Side-chain changes in a minibinder against an Activator of Hsp90 ATPase 1 family protein

The target is an Activator of Hsp90 ATPase 1 family protein from Actinomycetes, or possibly one domain of it: MTEQGSSIVQDFEQSPERVFEAVTAVRGWWSKNITGGTAAAGDEFEYDVPGGVHHCRIRVVEVVPNQLVTWLVLDNTFNFVEDQEEWNDTEIRFEISRRDDGRTELRFTHVGLVPEFECYDICHQSWGFYVGHSLRKLITTGQGLPNEVTDGVDVIGGRVEAFAG

The starting design is an 87-residue minibinder: QEEEFSEDERELIKKMKEIEYKIKKKLLIIYFDIRAYYDNDDDHPDYYYNYDYGGNSDDLLKKIRKNIVELLMLLEEFKALKKKLRR

Co-folded model of the target and the binder:
Amino acid sequence: MTEQGSSIVQDFEQSPERVFEAVTAVRGWWSKNITGGTAAAGDEFEYDVPGGVHHCRIRVVEVVPNQLVTWLVLDNTFNFVEDQEEWNDTEIRFEISRRDDGRTELRFTHVGLVPEFECYDICHQSWGFYVGHSLRKLITTGQGLPNEVTDGVDVIGGRVEAFAG
Amino acid sequence: QEEEFSEDERELIKKMKEIEYKIKKKLLIIYFDIRAYYDNDDDHPDYYYNYDYGGNSDDLLKKIRKNIVELLMLLEEFKALKKKLRR
């Protein structure tokens, strides 16, 4: 019952199949720059925010159609924390179930992402935007808010020294 | 090769790094708030993002302004430490 980590629970009028299809279409809600396979067990993909802000490599380790997608974080780097090991070997789970009232529940959990981590607050807010807003919008409207190929977020990767003058 | 740093200089470098991380985190918060602002649909305020990260467009704009002010303060602090280190 209890899973330790950052979590987001949402309900949808859309079917478990629609939710599952959106979850696996990671380029539709997280980033258009993702390379690799995102949908089948054994697939690996990479997510990169230019400028060194965030890079990770992820393996899809479990897929139960319309019910479960689990990712394992293989490698991760952030430019905003000292500890580069916090995401490594954590799991990201998407659990889909049908409620008695006919609505679909999606439970997102980043297992092992705990409040004591340096990256926690930013990662929790980031998942709030991508899973809680972008993915929801993809499911309900057909259009998410993934990172674009040329997003301006790479300014964050710029040297702080240059800003300060 | 860089010169060896004294204990005082190492402490300044550590503090500068900590401020650098705060600046990078602040920039990310502003980035997400701006993205939410441009897509915000005040007719459907039931997205979870509304609770913790800014609600309606006016609330988001207030958060963005506040975070920009805090970012500027962090940049001034970084500049002051950099000036001490170059002594």

The binder's first helix lies across target F80, I122, F129 and V160 and reaches the polar H133 and K137. A tyrosine-rich binder loop sits near target Q125 and G132, while the second helix meets target F163 and A164. All structures here, and all verdicts on whether a change strengthens, weakens or maintains binding, are computed rather than measured.

1. Changing the binder by F32N and F78M is predicted to be advantageous. F32 lies against target S126, F129 and Y130, whereas the smaller asparagine keeps only F129. M78 gives up the contacts of F78 with target E161 and A164. The binder shifts, bringing its I30 and I34 onto target V160 and its Y31 onto target R159. Removing aromatic bulk may let it settle better, though neither change can be credited alone. This becomes the working design.

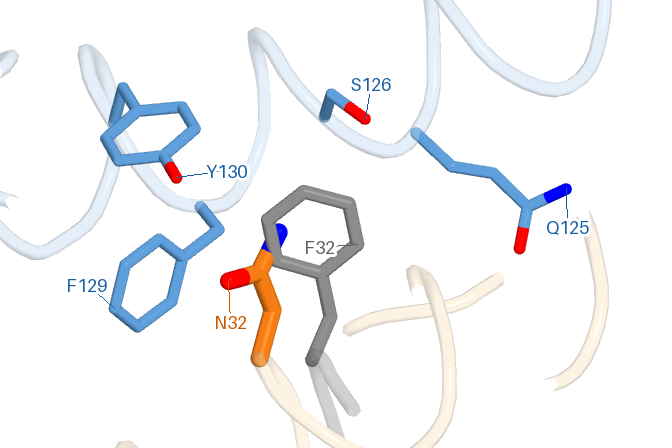
F32N beside target Q125, S126, F129 and Y130, with the old side chain gray, the new one orange and target residues blue. Dashes in these pictures mark polar contacts in a single prediction; only those that persist from model to model count as bonds in the text.

2. With Y31R and Y49W, the design ranks worse. R31 hydrogen-bonds to target N147 and the G152 backbone, but loses the tyrosine's contacts with target D151 and R159. In the loop, W49 reaches target I8, H124, Q125, W127 and G128, where Y49 has no lasting partner. The pose moves, however, separating binder I30 from target V160 and binder I68 from target F163 and A164. These hydrophobic losses may outweigh the gains, and both changes are dropped.

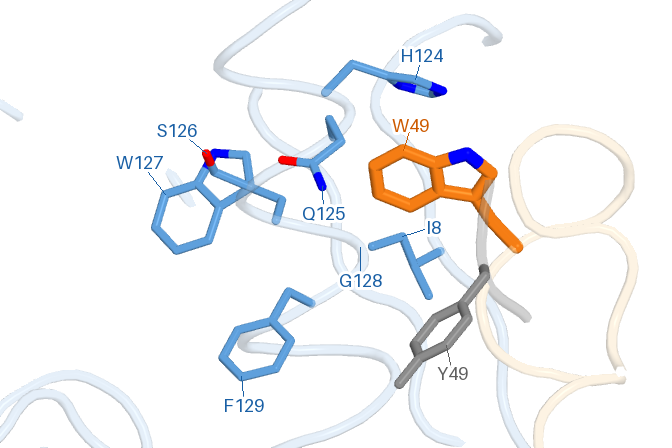
Y49W with target I8 and the stretch from H124 to F129.

3. D39L with I64V is strongly disfavored by the calculation. In the working design, D39 hydrogen-bonds to target H133 and forms a salt bridge with target K137, while I64, in the second helix, touches target F163. Leucine cannot make those polar interactions, and valine has less reach than isoleucine. Either could matter, but the new design cannot be placed reliably on the target, so its contacts are unknown. It is discarded.

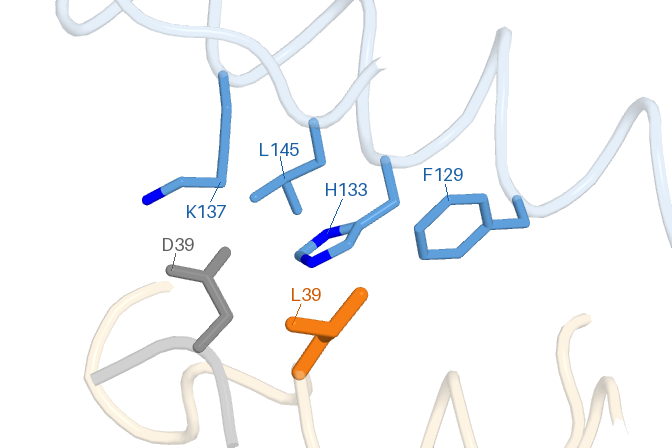
D39L with target F129, H133, K137 and L145.

4. I30T is predicted to be tolerated, ranking about level with the working design. This first-helix position touches target V160 before and after, probably because threonine retains a branched shape and a methyl group. Binder Y47 and Y48 gain contacts with target R136 and H133, respectively, without evident benefit. The working design keeps I30.

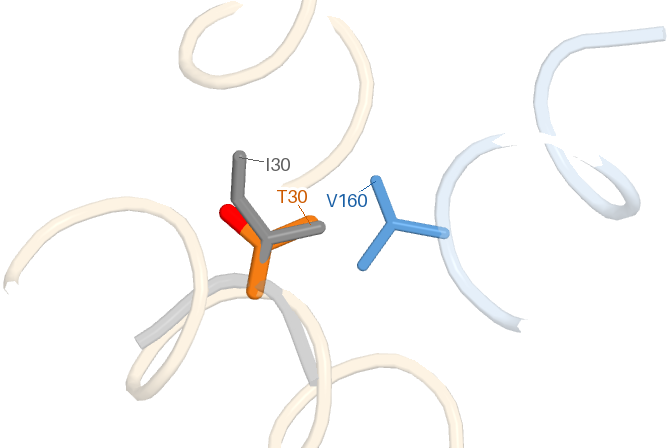
I30T next to target V160.

5. Predicted affinity is about the same after I29Q and Y48P. In the first helix, Q29 loses the isoleucine's contact with target I122 but stays against target Q125, adding a hydrogen bond through its own backbone. Its neighbor L28 picks up target I122, which may compensate. Neither tyrosine nor proline at loop position 48 engages the target consistently. The changes are not carried forward.

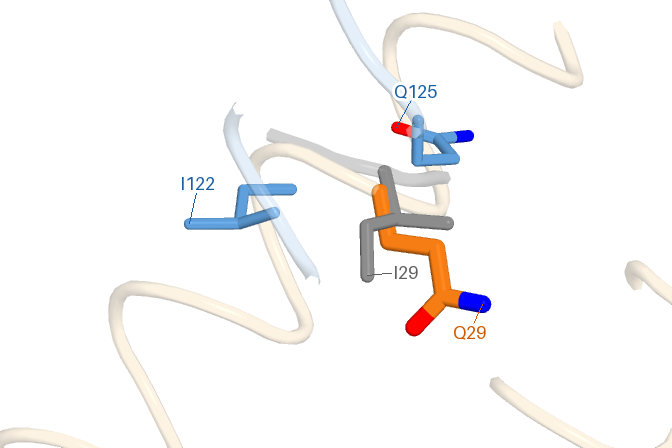
I29Q with target I122 and Q125.

6. The predicted effect of Y31G and I64Y is strongly negative. Glycine removes the ring that rests on target D151, I156 and R159, and it also tends to destabilize helices. Y64 fails to keep the isoleucine's contact with target F163. Binder I34 and Y37 lose that ring too, suggesting a wider disruption that cannot be assigned to either change. The working design stands.

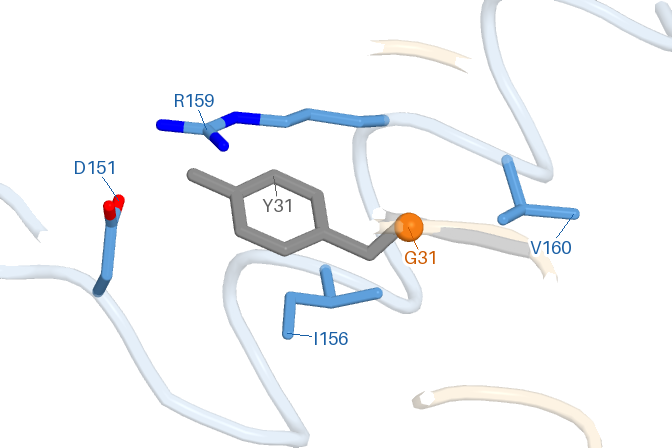
Y31G among target D151, I156, R159 and V160.

7. D46E alone ranks better. The loop aspartate has no persistent target contact, whereas E46 hydrogen-bonds through its backbone to target R136. Binder Y47 gains target T141, binder Y48 gains target H133, and binder L28 gains target I122. Since the new bond does not use the carboxylate, the longer side chain may act indirectly, by altering how the loop lies. D46E joins F32N and F78M in the working design.

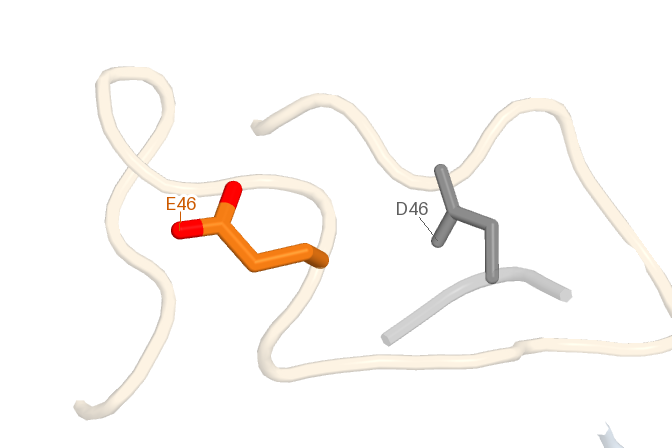
D46E, with the old binder laid onto the new pose and no target residue close enough to be drawn.

8. D39E lowers predicted affinity. Glutamate preserves the salt bridge with target K137 and the contact with target L145, but the hydrogen bond to target H133 disappears. The charge is the same, so the likely problem is length: aspartate seems to hold its carboxylate where both histidine and lysine can use it. D39 stays.

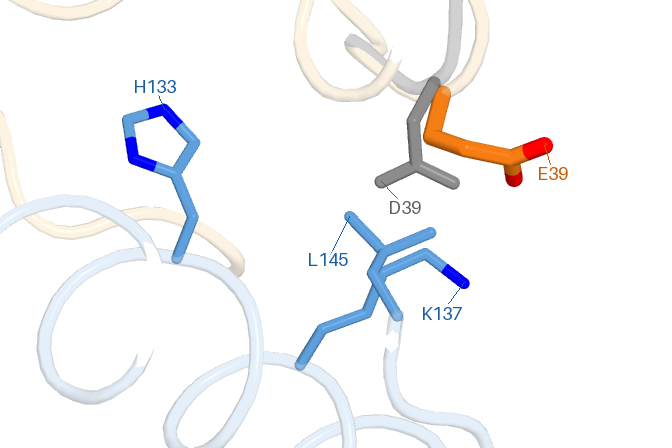
D39E with target H133, K137 and L145.

9. Together, I34Q and Y37F are predicted to be damaging. On the first helix, I34 lies against target V160 and F163, and Y37 also meets target F163. Neither replacement maintains a target contact, and binder Y49 comes away from target I8 and G132. A polar glutamine plausibly suits this hydrophobic patch poorly, although the missing tyrosine hydroxyl could also contribute. Neither change is kept.

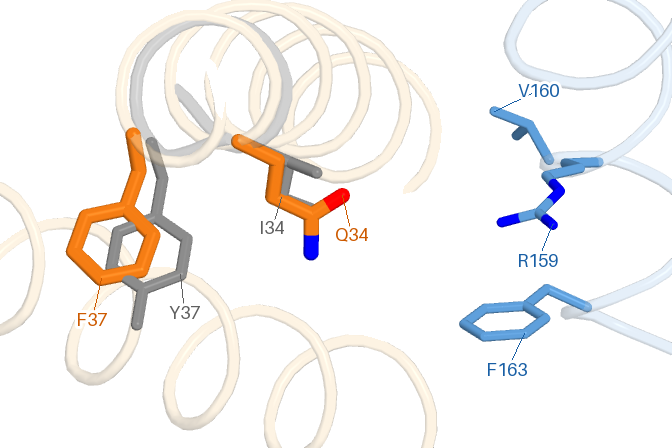
I34Q and Y37F near target R159, V160 and F163.

10. The calculation disfavors I68V. From the second helix, I68 reaches target F163 and A164, while valine, one carbon smaller, holds neither. Binder I30 and I34 also lose target V160, and binder Y31 loses target R159. This small trim appears to loosen the surrounding packing, and the working design retains I68.

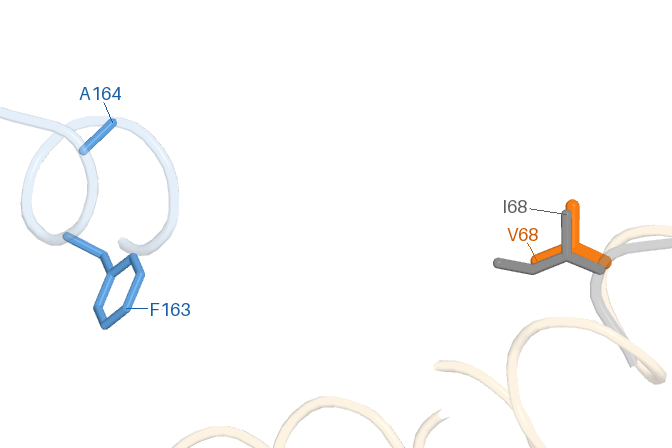
I68V beside target F163 and A164.

11. Predicted affinity is far lower with I64N. Asparagine loses the contact with target F163, and binder Y49 detaches from target I8, Q10 and G132. This single change shows that position 64 matters in its own right, probably because an amide is a poor substitute for hydrocarbon against an aromatic ring. The earlier valine and tyrosine designs are consistent with size mattering too, though each carries another change. I64 remains.

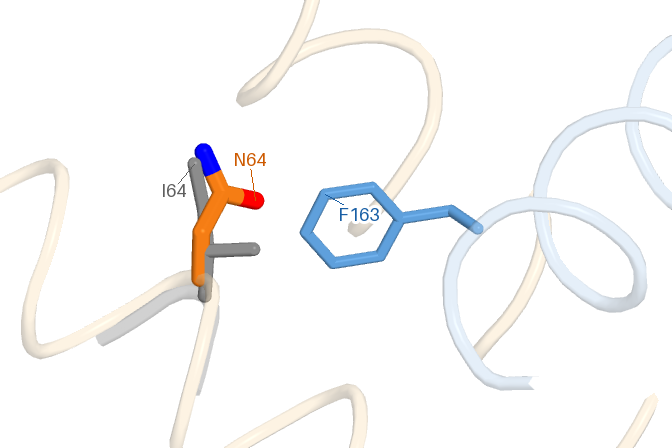
I64N next to target F163.

12. Y31F with Y47F leaves the ranking essentially unchanged. F31 cannot hydrogen-bond to target D151, yet it still rests against that residue and target I156 and R159. In the loop, F47 touches target T141 just as tyrosine does. Both hydroxyls therefore seem dispensable when the rings are preserved. The working design keeps its tyrosines.

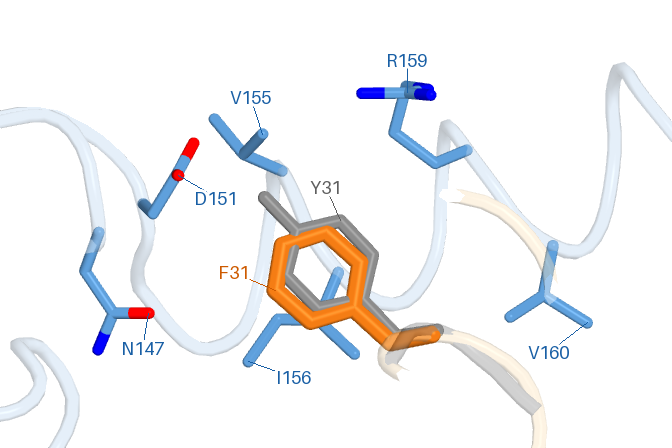
Y31F with target N147, D151, V155, I156, R159 and V160.

13. The predicted effect of I30L is neutral. Leucine maintains the contact with target V160, as isoleucine and threonine do, suggesting that this position accepts several shapes. Binder R35 gains hydrogen bonds to the backbone of target L145 and P146, but these also appear in designs that rank worse and are a poor guide to the outcome. The change is not adopted.

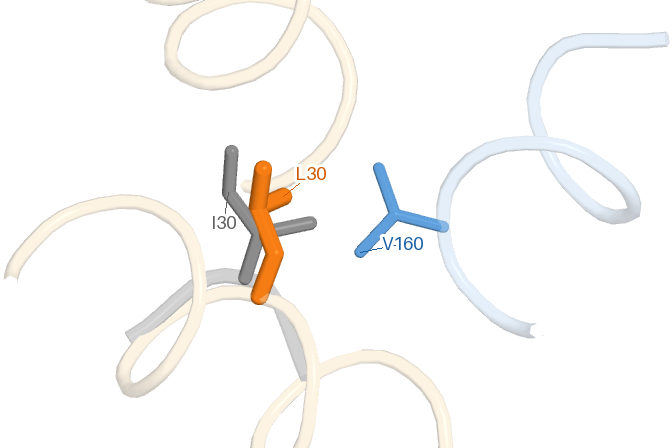
I30L beside target V160.

14. The I68Y design ranks worse. Tyrosine keeps target A164 and reaches target V160, but loses target F163. In the binder's loop, E46 and Y47 also part from target R136 and T141. With both a smaller and a larger residue disfavored here, position 68 seems to need a close fit. The working design is unchanged.

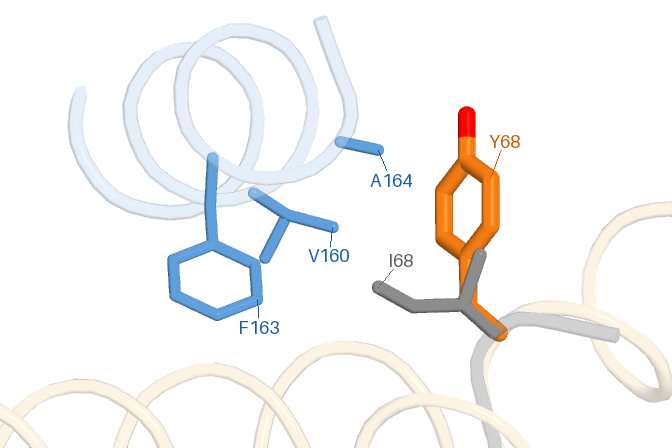
I68Y with target V160, F163 and A164.

15. Combining Y37R and I68V is predicted to be severely damaging. Both positions lose target F163, position 68 also loses target A164, and the binder's loop gives up contacts with target H133, R136 and T141. I68V alone is less harmful on the same working design, so Y37R probably adds to the cost, perhaps because a flexible, charged side chain replaces a ring at a hydrophobic patch. Both changes are set aside.

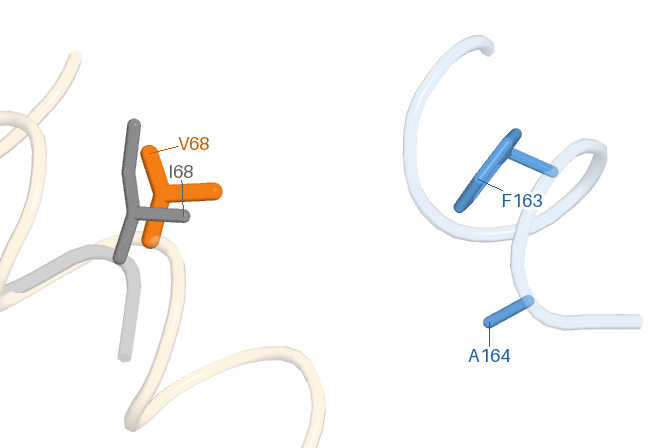
I68V, from the design that also carries Y37R, with target F163 and A164.

The best design overall comes from step 7, carries F32N, D46E and F78M, and ranks better than the start, with a confidently predicted interface: QEEEFSEDERELIKKMKEIEYKIKKKLLIIYNDIRAYYDNDDDHPEYYYNYDYGGNSDDLLKKIRKNIVELLMLLEEMKALKKKLRR

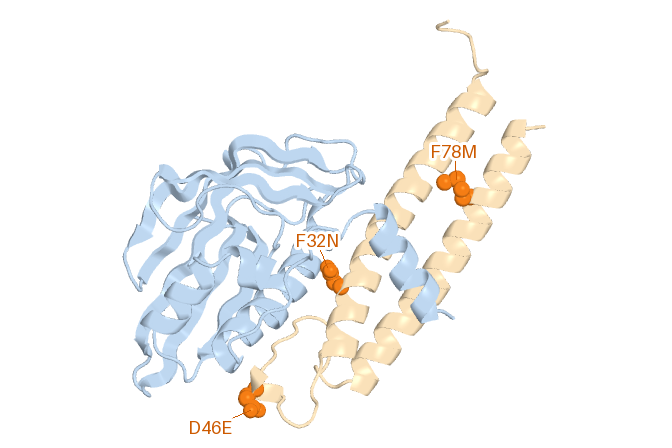
The whole final complex, with the target pale blue, the binder pale orange and side chains that differ from the start as orange spheres.

The predictions favor a binder that fits hydrophobic side chains closely around target V160, F163 and A164. Isoleucines at binder positions 64 and 68 have the clearest support, while paired changes point to I34 and Y37 as well. At binder position 39, aspartate is preferred, apparently because it engages both target H133 and K137. An aromatic ring seems to suit position 31, with or without its hydroxyl. Glutamate is favored at loop position 46, and N32 and M78 are favored as a pair. Binder Y21, K24, K25 and L28 cover the region around target F80, but their preferences are untested.

There appears to be room for variation at binder positions 29, 30 and 48. The predictions argue against lengthening D39, against making the side chains around target F163 smaller, bulkier or more polar, and against accepting new contacts elsewhere at the expense of that hydrophobic patch.